Variants of a minibinder against a phage protein

The target is a phage protein: MIDVTTVSQNDPFEFQVTVKEKDSESQHRVTMGSDDYHKLGGNDTSPEECIEAAFRFLLDREPKESILGKFDVSVISRYFPEFRDKFPDYLKA

The starting binder is: SRRKERGRKRVWAFLSKYITDPTKRTELRTALARNSLFGLLKLAQQAAKDNGIEDKEGFLALFDEAAKDLMIQ

Here is the predicted structure of the unmutated complex.
């Protein structure tokens, strides 16, 4: 379960993300610039939905304990070059 | 694959020079076995801090070069 709370809607968007599993949870602070938001589908998707989808993408590839505690969304595409290509698949989950 | 194995070997060769604590070396081996890019990045950031690296951007650029074969499908 991924819980996204908006901390700031000023550029950059800032979020607190909690990933909850049966016996554990993790917390992450995430930022997203407006340019990145528009590239990920901004007109049809809320900033919170974008972050939730980004975490679905990450959790298919990393355990929650390996996800960085604080990062900007641009770090995802730096280490997972397929992120932009695969991201739409995660908006429907 | 041979590409992923090469990437794991190159990341080990780079980071093991800076990570001497046995617990952190075990974490490095675990992250490599899982191909956990964020796990490896965390260890690289900690290694830069623990070693007093002033040019953190340059250090992480070297990490990125060592890890590039792990970033490819």
């Amino acid at each position: 379960m991924i819980d996204v709370t908006t901390v700031s809607q000023n550029d950059p968007f800032e979020f607190q993300v909690t990933v909850k599993e049966k016996d554990s949870e993790s917390q992450h602070r995430v930022t997203m610039g407006s340019d990145d938001y528009h590239k990920l589908g901004g007109n049809d998707t809320s900033p919170e939905e974008c972050i939730e989808a980004a975490f679905r993408f990450l959790l298919d590839r990393e355990p929650k304990e390996s996800i960085l505690g604080k990062f900007d969304v641009s770090v995802i595409s730096r280490y997972f070059p397929e992120f932009r290509d695969k991201f739409p698949d995660y908006l429907k989950a | 694959s041979r590409r992923k194995e090469r990437g794991r070997k190159r990341v080990w060769a780079f980071l093991s020079k800076y990570i001497t604590d046995p617990t952190k070396r075990t974490e490095l081996r675990t992250a490599l076995a899982r191909n956990s890019l964020f796990g490896l990045l965390k260890l690289a950031q900690q290694a830069a801090k623990d070693n007093g690296i002033e040019d953190k951007e340059g250090f992480l650029a070297l990490f990125d070069e060592a890890a590039k074969d792990l970033m490819i499908q």

All structures and binding changes here are computed predictions, not measurements.

Q: Is predicted binding weaker or stronger with methionine in place of the binder's Gln45?

A: Neither. Both side chains, on helix 3, only graze target Leu68, and a new contact between binder Arg34 and target Pro63 brings no evident gain. The starting binder remains the template, the best design so far, on which each change is made and judged.

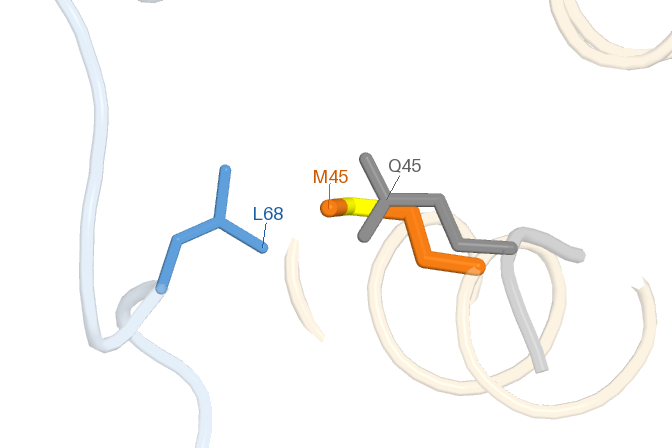
Methionine (orange) in place of Gln45 (gray), with target Leu68 (blue). In every panel, a dashed line is a polar contact in that particular model; the text goes by what most predictions agree on, which may be fewer bonds.

Q: How does a design with leucine in place of Phe63 and glutamate in place of Asp64 compare with the template?

A: It is predicted to fall far short. Both original helix 4 residues lie against target Tyr79, and Asp64 hydrogen-bonds to it. The variant cannot be placed reliably on the target, and neither change can be singled out.

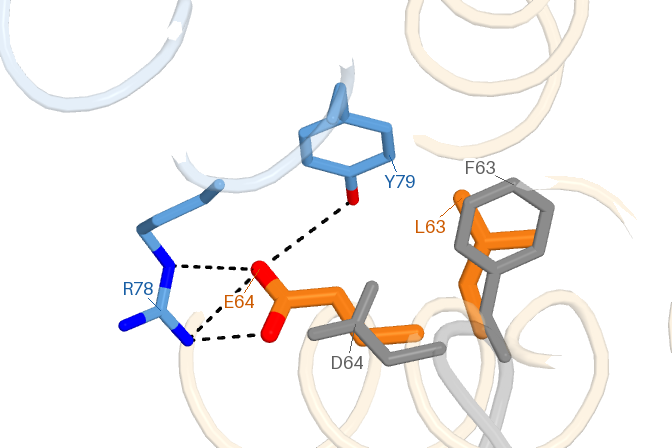
Leucine and glutamate in place of Phe63 and Asp64, with target Arg78 and Tyr79.

Q: Is tryptophan in place of Leu41 tolerated?

A: No, much predicted affinity is lost. Leu41, on helix 3, nestles against target Leu68 and Tyr79. No dependable complex emerges with tryptophan, whose double ring is probably too bulky for the space.

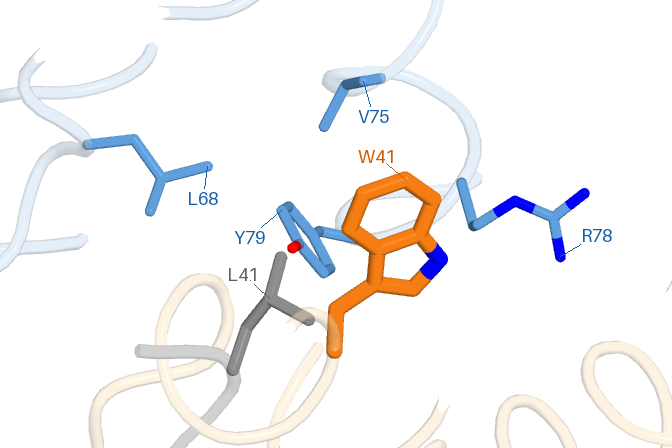
Tryptophan in place of Leu41, with target Leu68, Val75 and Tyr79.

Q: Is leucine in place of Met71 positive, negative or null for predicted affinity?

A: Negative, most likely. Met71 stretches from helix 4 to target Tyr79 and Pro81. Leucine keeps only Tyr79, suggesting that reach matters here.

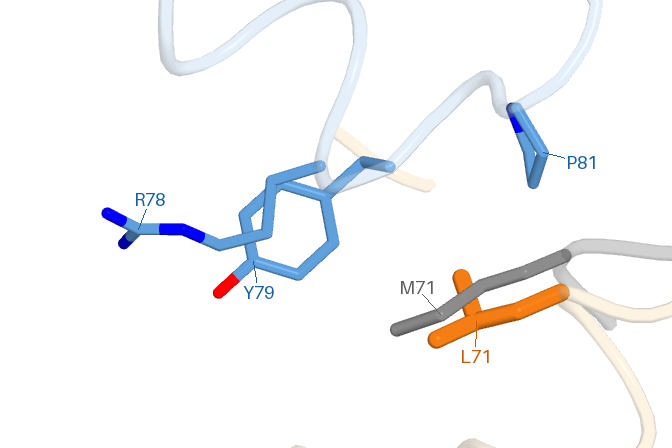
Leucine in place of Met71, with target Tyr79 and Pro81.

Q: Weaker or stronger: the binder with isoleucine in place of Arg3 and leucine in place of Lys24?

A: Stronger, by prediction, and this becomes the template. These positions, on helices 1 and 2, make no lasting target contact before or after. Binder Phe38 gains packing against target Glu62, but the contacts do not clearly explain the improvement or separate the changes.

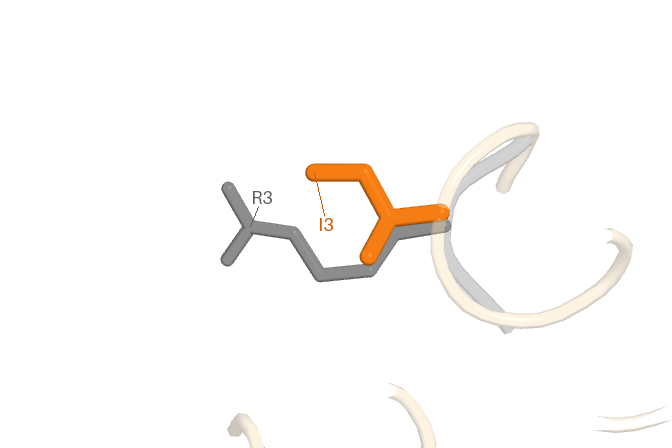
Isoleucine in place of Arg3, with no target residue near enough to draw.

Q: How does histidine in place of Asn35 measure up to the template?

A: It falls short in predicted affinity. Either residue in this binder loop only brushes target Glu62, leaving the loss unexplained.

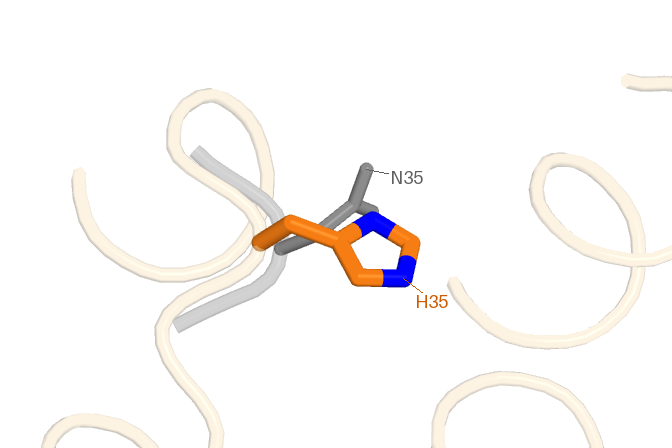
Histidine in place of Asn35, with no target residue near enough to draw.

Q: Does the binder tolerate tryptophan in place of Asp64?

A: No, computed affinity drops sharply. In the template, Asp64 forms a salt bridge with target Arg78 and a hydrogen bond with Tyr79. Tryptophan leaves the binding mode uncertain, plausibly because a large neutral ring cannot stand in for a compact carboxylate.

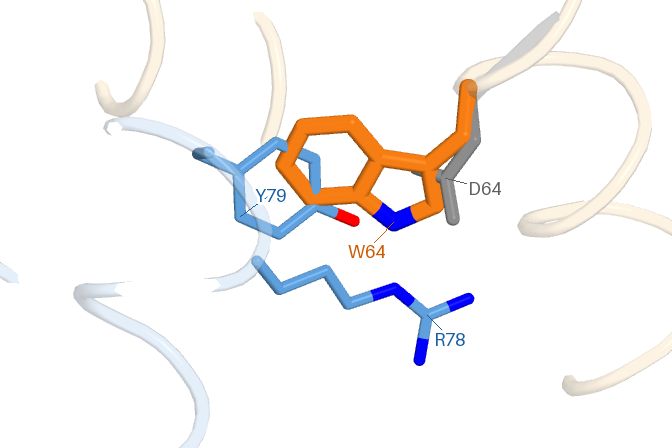
Tryptophan in place of Asp64, overlaid on the template's pose, with target Arg78 and Tyr79.

Q: How does glycine in place of Lys42 rate for predicted affinity?

A: Negative, most likely. Lys42, on helix 3, hydrogen-bonds to the backbone of target Glu65 and Ile67 and lies along Ser66 and Leu68. Glycine, lacking a side chain, merely skims Leu68, and binder Phe38 also loses its packing against target Glu62.

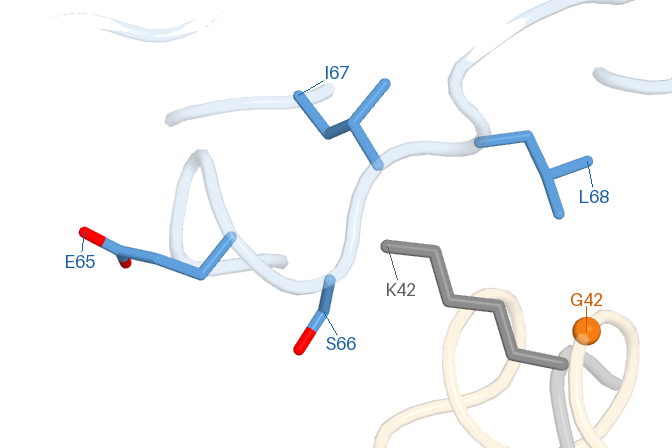
Glycine in place of Lys42, with target Glu65 through Leu68.

Q: Weaker or stronger: the binder with alanine in place of Leu41?

A: Far weaker, as modelled. Alanine still meets target Leu68 and Tyr79, but binder Leu37 trades target Phe80 for Tyr79. Hydrogen bonds from binder Ser36 to target Ser66 and from the binder's Phe38 backbone to target Glu62 disappear. Since tryptophan also fares badly, leucine's intermediate size seems to seat the helix.

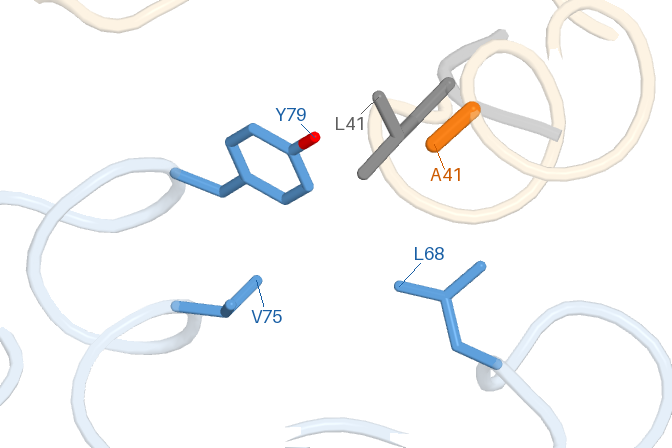
Alanine in place of Leu41, with target Leu68, Val75 and Tyr79.

Q: How does leucine in place of Phe38 compare with the template?

A: It is predicted to outperform the template, and replaces it. Phe38 reaches from helix 3 into a hydrophobic patch of target Leu58, Ile67, Leu68, Val75, Tyr79 and Phe80. Of these, leucine keeps Ile67 and Phe80, while retaining the packing and backbone hydrogen bond with Glu62 and adding Ser66. The smaller side chain may fit more comfortably despite touching less.

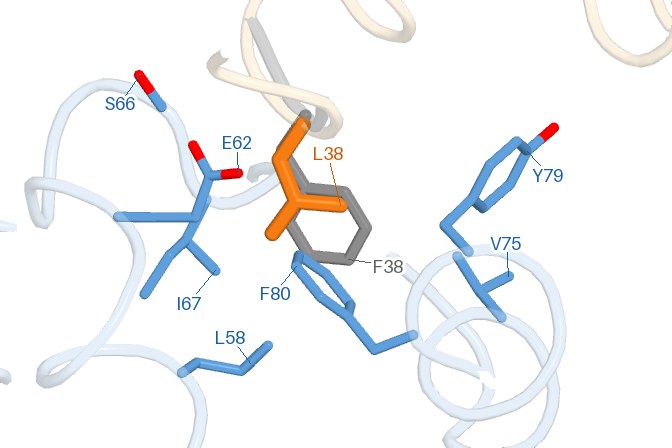
Leucine in place of Phe38, with target Glu62, Ser66, Ile67 and Phe80.

Q: Are glutamate in place of Leu38 and methionine in place of Gln45 tolerated together?

A: No, predicted affinity plunges, and no convincing complex forms. Methionine alone made little difference earlier, so the likelier cause is glutamate, which would bring negative charge beside the target's Glu62 and hydrophobic patch.

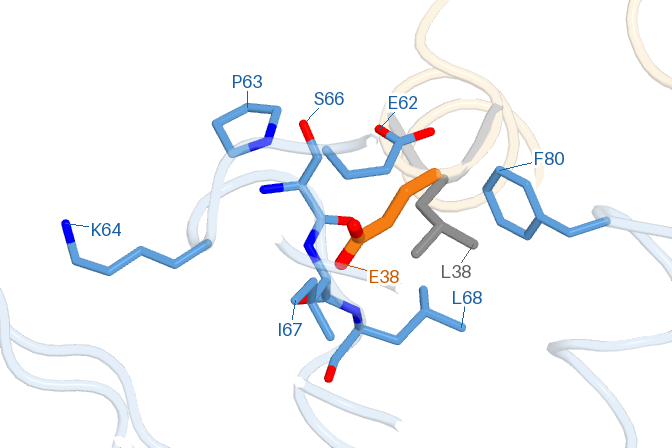
Glutamate in place of Leu38, overlaid on the template's pose, with target Glu62, Ile67 and Phe80.

Q: Is isoleucine in place of Lys42 positive, negative or null?

A: Strongly negative for predicted affinity, with no trustworthy placement. Isoleucine's side chain cannot supply lysine's hydrogen bond to the target's Glu65 backbone. Glycine also lacked that bond yet cost less on an earlier template, so branched bulk may be an added problem.

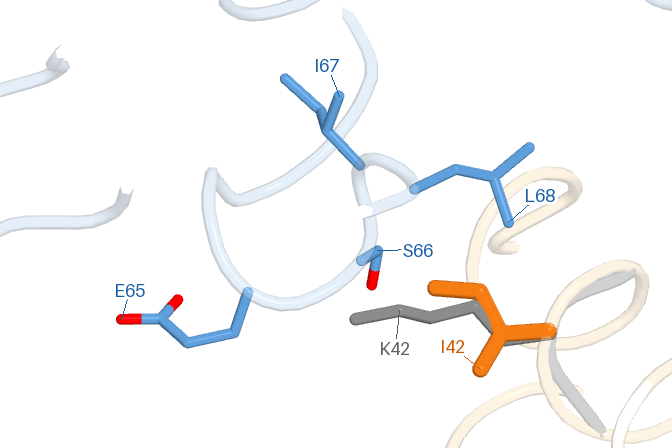
Isoleucine in place of Lys42, overlaid on the template's pose, with target Glu65 through Leu68.

Q: Weaker or stronger: the binder with asparagine in place of Leu38?

A: Much weaker, by prediction, and its position is unresolved. Asparagine is near leucine in size, but its polar amide probably suits target Ile67 and Phe80 poorly.

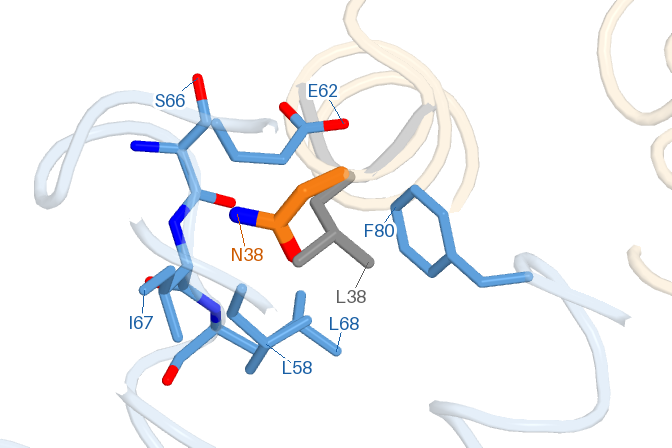
Asparagine in place of Leu38, overlaid on the template's pose, with target Ile67 and Phe80.

Q: Where does proline in place of Leu38 stand against the template?

A: Far below it in expected affinity, without a reliable binding mode. Proline lacks the backbone NH that bonds to target Glu62, which may explain the loss.

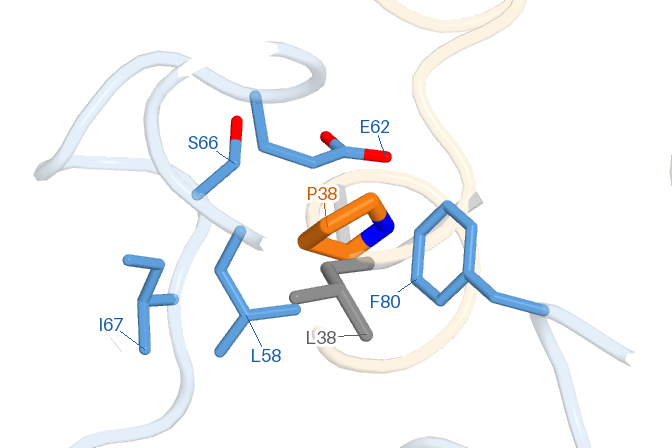
Proline in place of Leu38, overlaid on the template's pose, with target Glu62 and Ile67.

Q: Is isoleucine in place of Leu38 tolerated?

A: No, the predicted loss is large and the docking uncertain. Isoleucine is as hydrophobic as leucine but branches nearer the backbone than either leucine or phenylalanine, so shape appears to matter too.

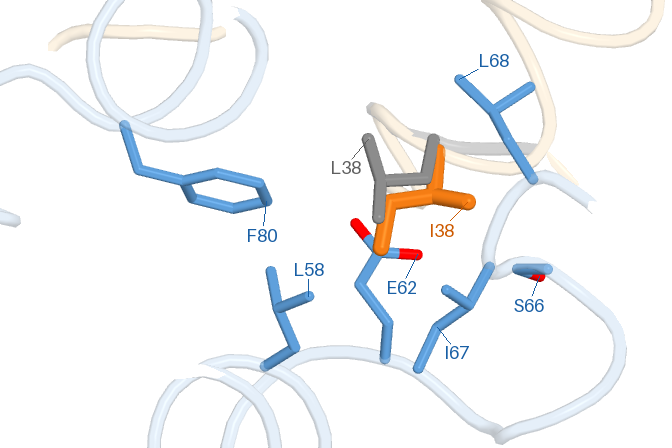
Isoleucine in place of Leu38, overlaid on the template's pose, with target Ile67 and Phe80.

Q: How do arginine in place of Lys42 and leucine in place of Asp64 rate together?

A: Heavily negative for computed affinity, with no credible complex. Leucine cannot reproduce aspartate's polar bonds to target Arg78 and Tyr79, though this design alone cannot apportion the loss.

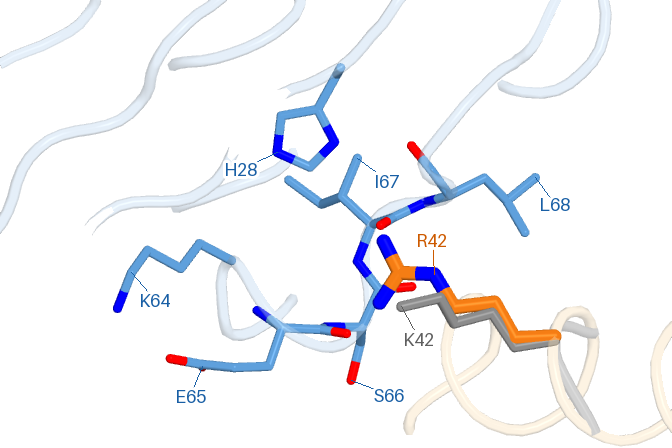
Arginine in place of Lys42, overlaid on the template's pose, with target Glu65 through Leu68.

Q: Weaker or stronger: the binder with only arginine in place of Lys42?

A: Weaker, as predicted. Arginine keeps the hydrogen bond to the target's Glu65 backbone and the contacts with Ser66 and Leu68, so these do not explain the decline. The milder loss suggests that leucine at position 64 added to the previous design's drop.

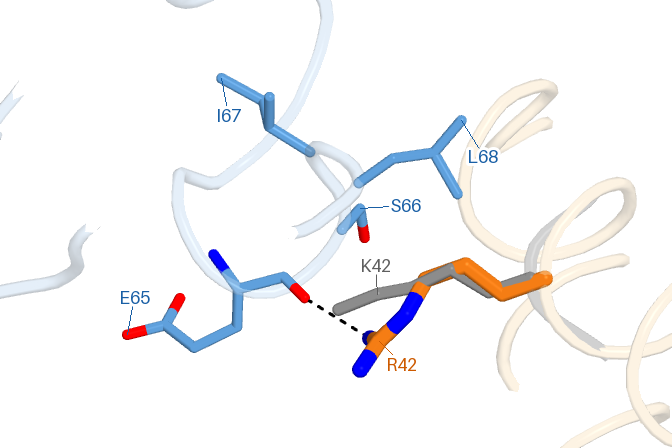
Arginine in place of Lys42, with target Glu65 through Leu68.

Q: How does leucine in place of Ser36 compare with the template?

A: It comes out ahead in predicted affinity and becomes the template. This loop position gives up hydrogen bonds to target Glu62 and Ser66 to rest against Glu62 and Pro63, while the binder's Gly39 backbone gains a hydrogen bond to Glu62. The new packing and bond apparently outweigh what serine offered.

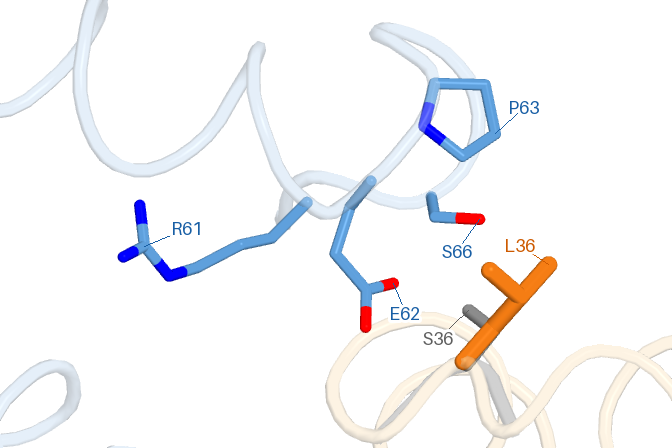
Leucine in place of Ser36, with target Glu62, Pro63 and Ser66.

Q: Are phenylalanine in place of Leu38 and lysine in place of Met71 tolerated together?

A: No, predicted affinity is lost. Phenylalanine spreads across the hydrophobic patch again, and lysine still meets target Tyr79 and Pro81. Binder Leu37 and Gly39 even gain contacts with target Tyr79 and Ser66, respectively. The contacts do not account for the loss, which fits the earlier preference for Leu38, although lysine may contribute.

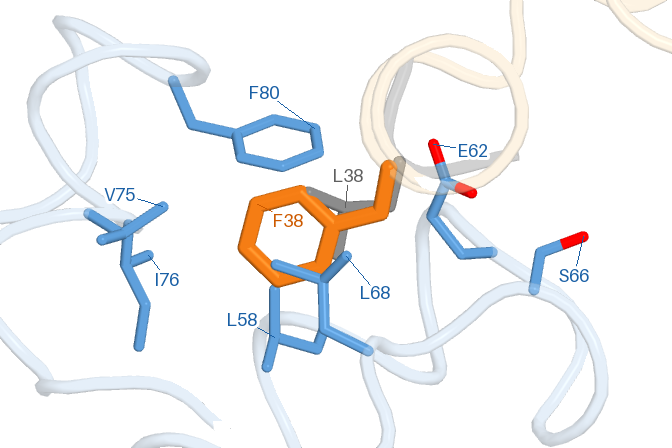
Phenylalanine in place of Leu38, with target Leu58, Val75, Ile76 and Phe80.

The best design overall carries isoleucine in place of Arg3 and leucine in place of each of Lys24, Ser36 and Phe38. It is predicted to bind far better than the start, with a confidently modelled interface.

Its sequence is: SRIKERGRKRVWAFLSKYITDPTLRTELRTALARNLLLGLLKLAQQAAKDNGIEDKEGFLALFDEAAKDLMIQ

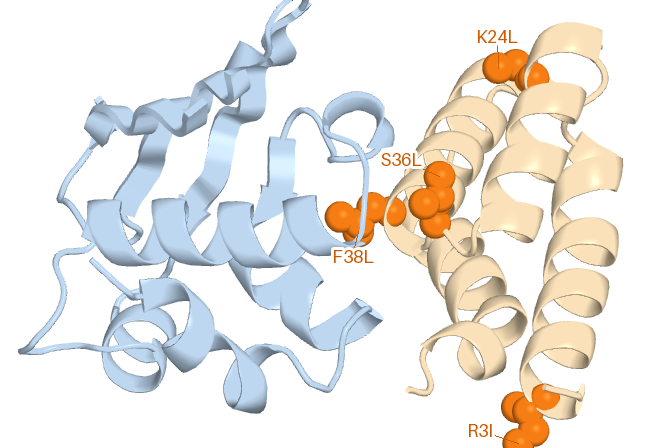
The whole complex, with the target pale blue, the binder pale orange and the changed side chains as orange spheres.

The predictions favor a binder that presents the backbone of residues 37 to 39, at the start of helix 3, to target Glu62. Around that anchor they favor leucines: at binder position 36 against target Pro63, at 38 against Ile67 and Phe80, and at 41 against Leu68 and Tyr79. Binder Lys42 is preferred for reaching the target's Glu65 backbone. On helix 4, they favor keeping aromatic Phe63, small acidic Asp64 and long nonpolar Met71 around target Tyr79, though Phe63 is never changed alone. Binder Ile3 and Leu24 are favored as a pair, away from the interface.

The predictions disfavor polar side chains, proline or isoleucine at binder position 38, much larger or smaller residues at 41, glycine, isoleucine or arginine at 42, hydrophobic replacements at 64, histidine at 35 and leucine at 71. On this target, a well-fitting side chain appears to count for more than one that touches many residues.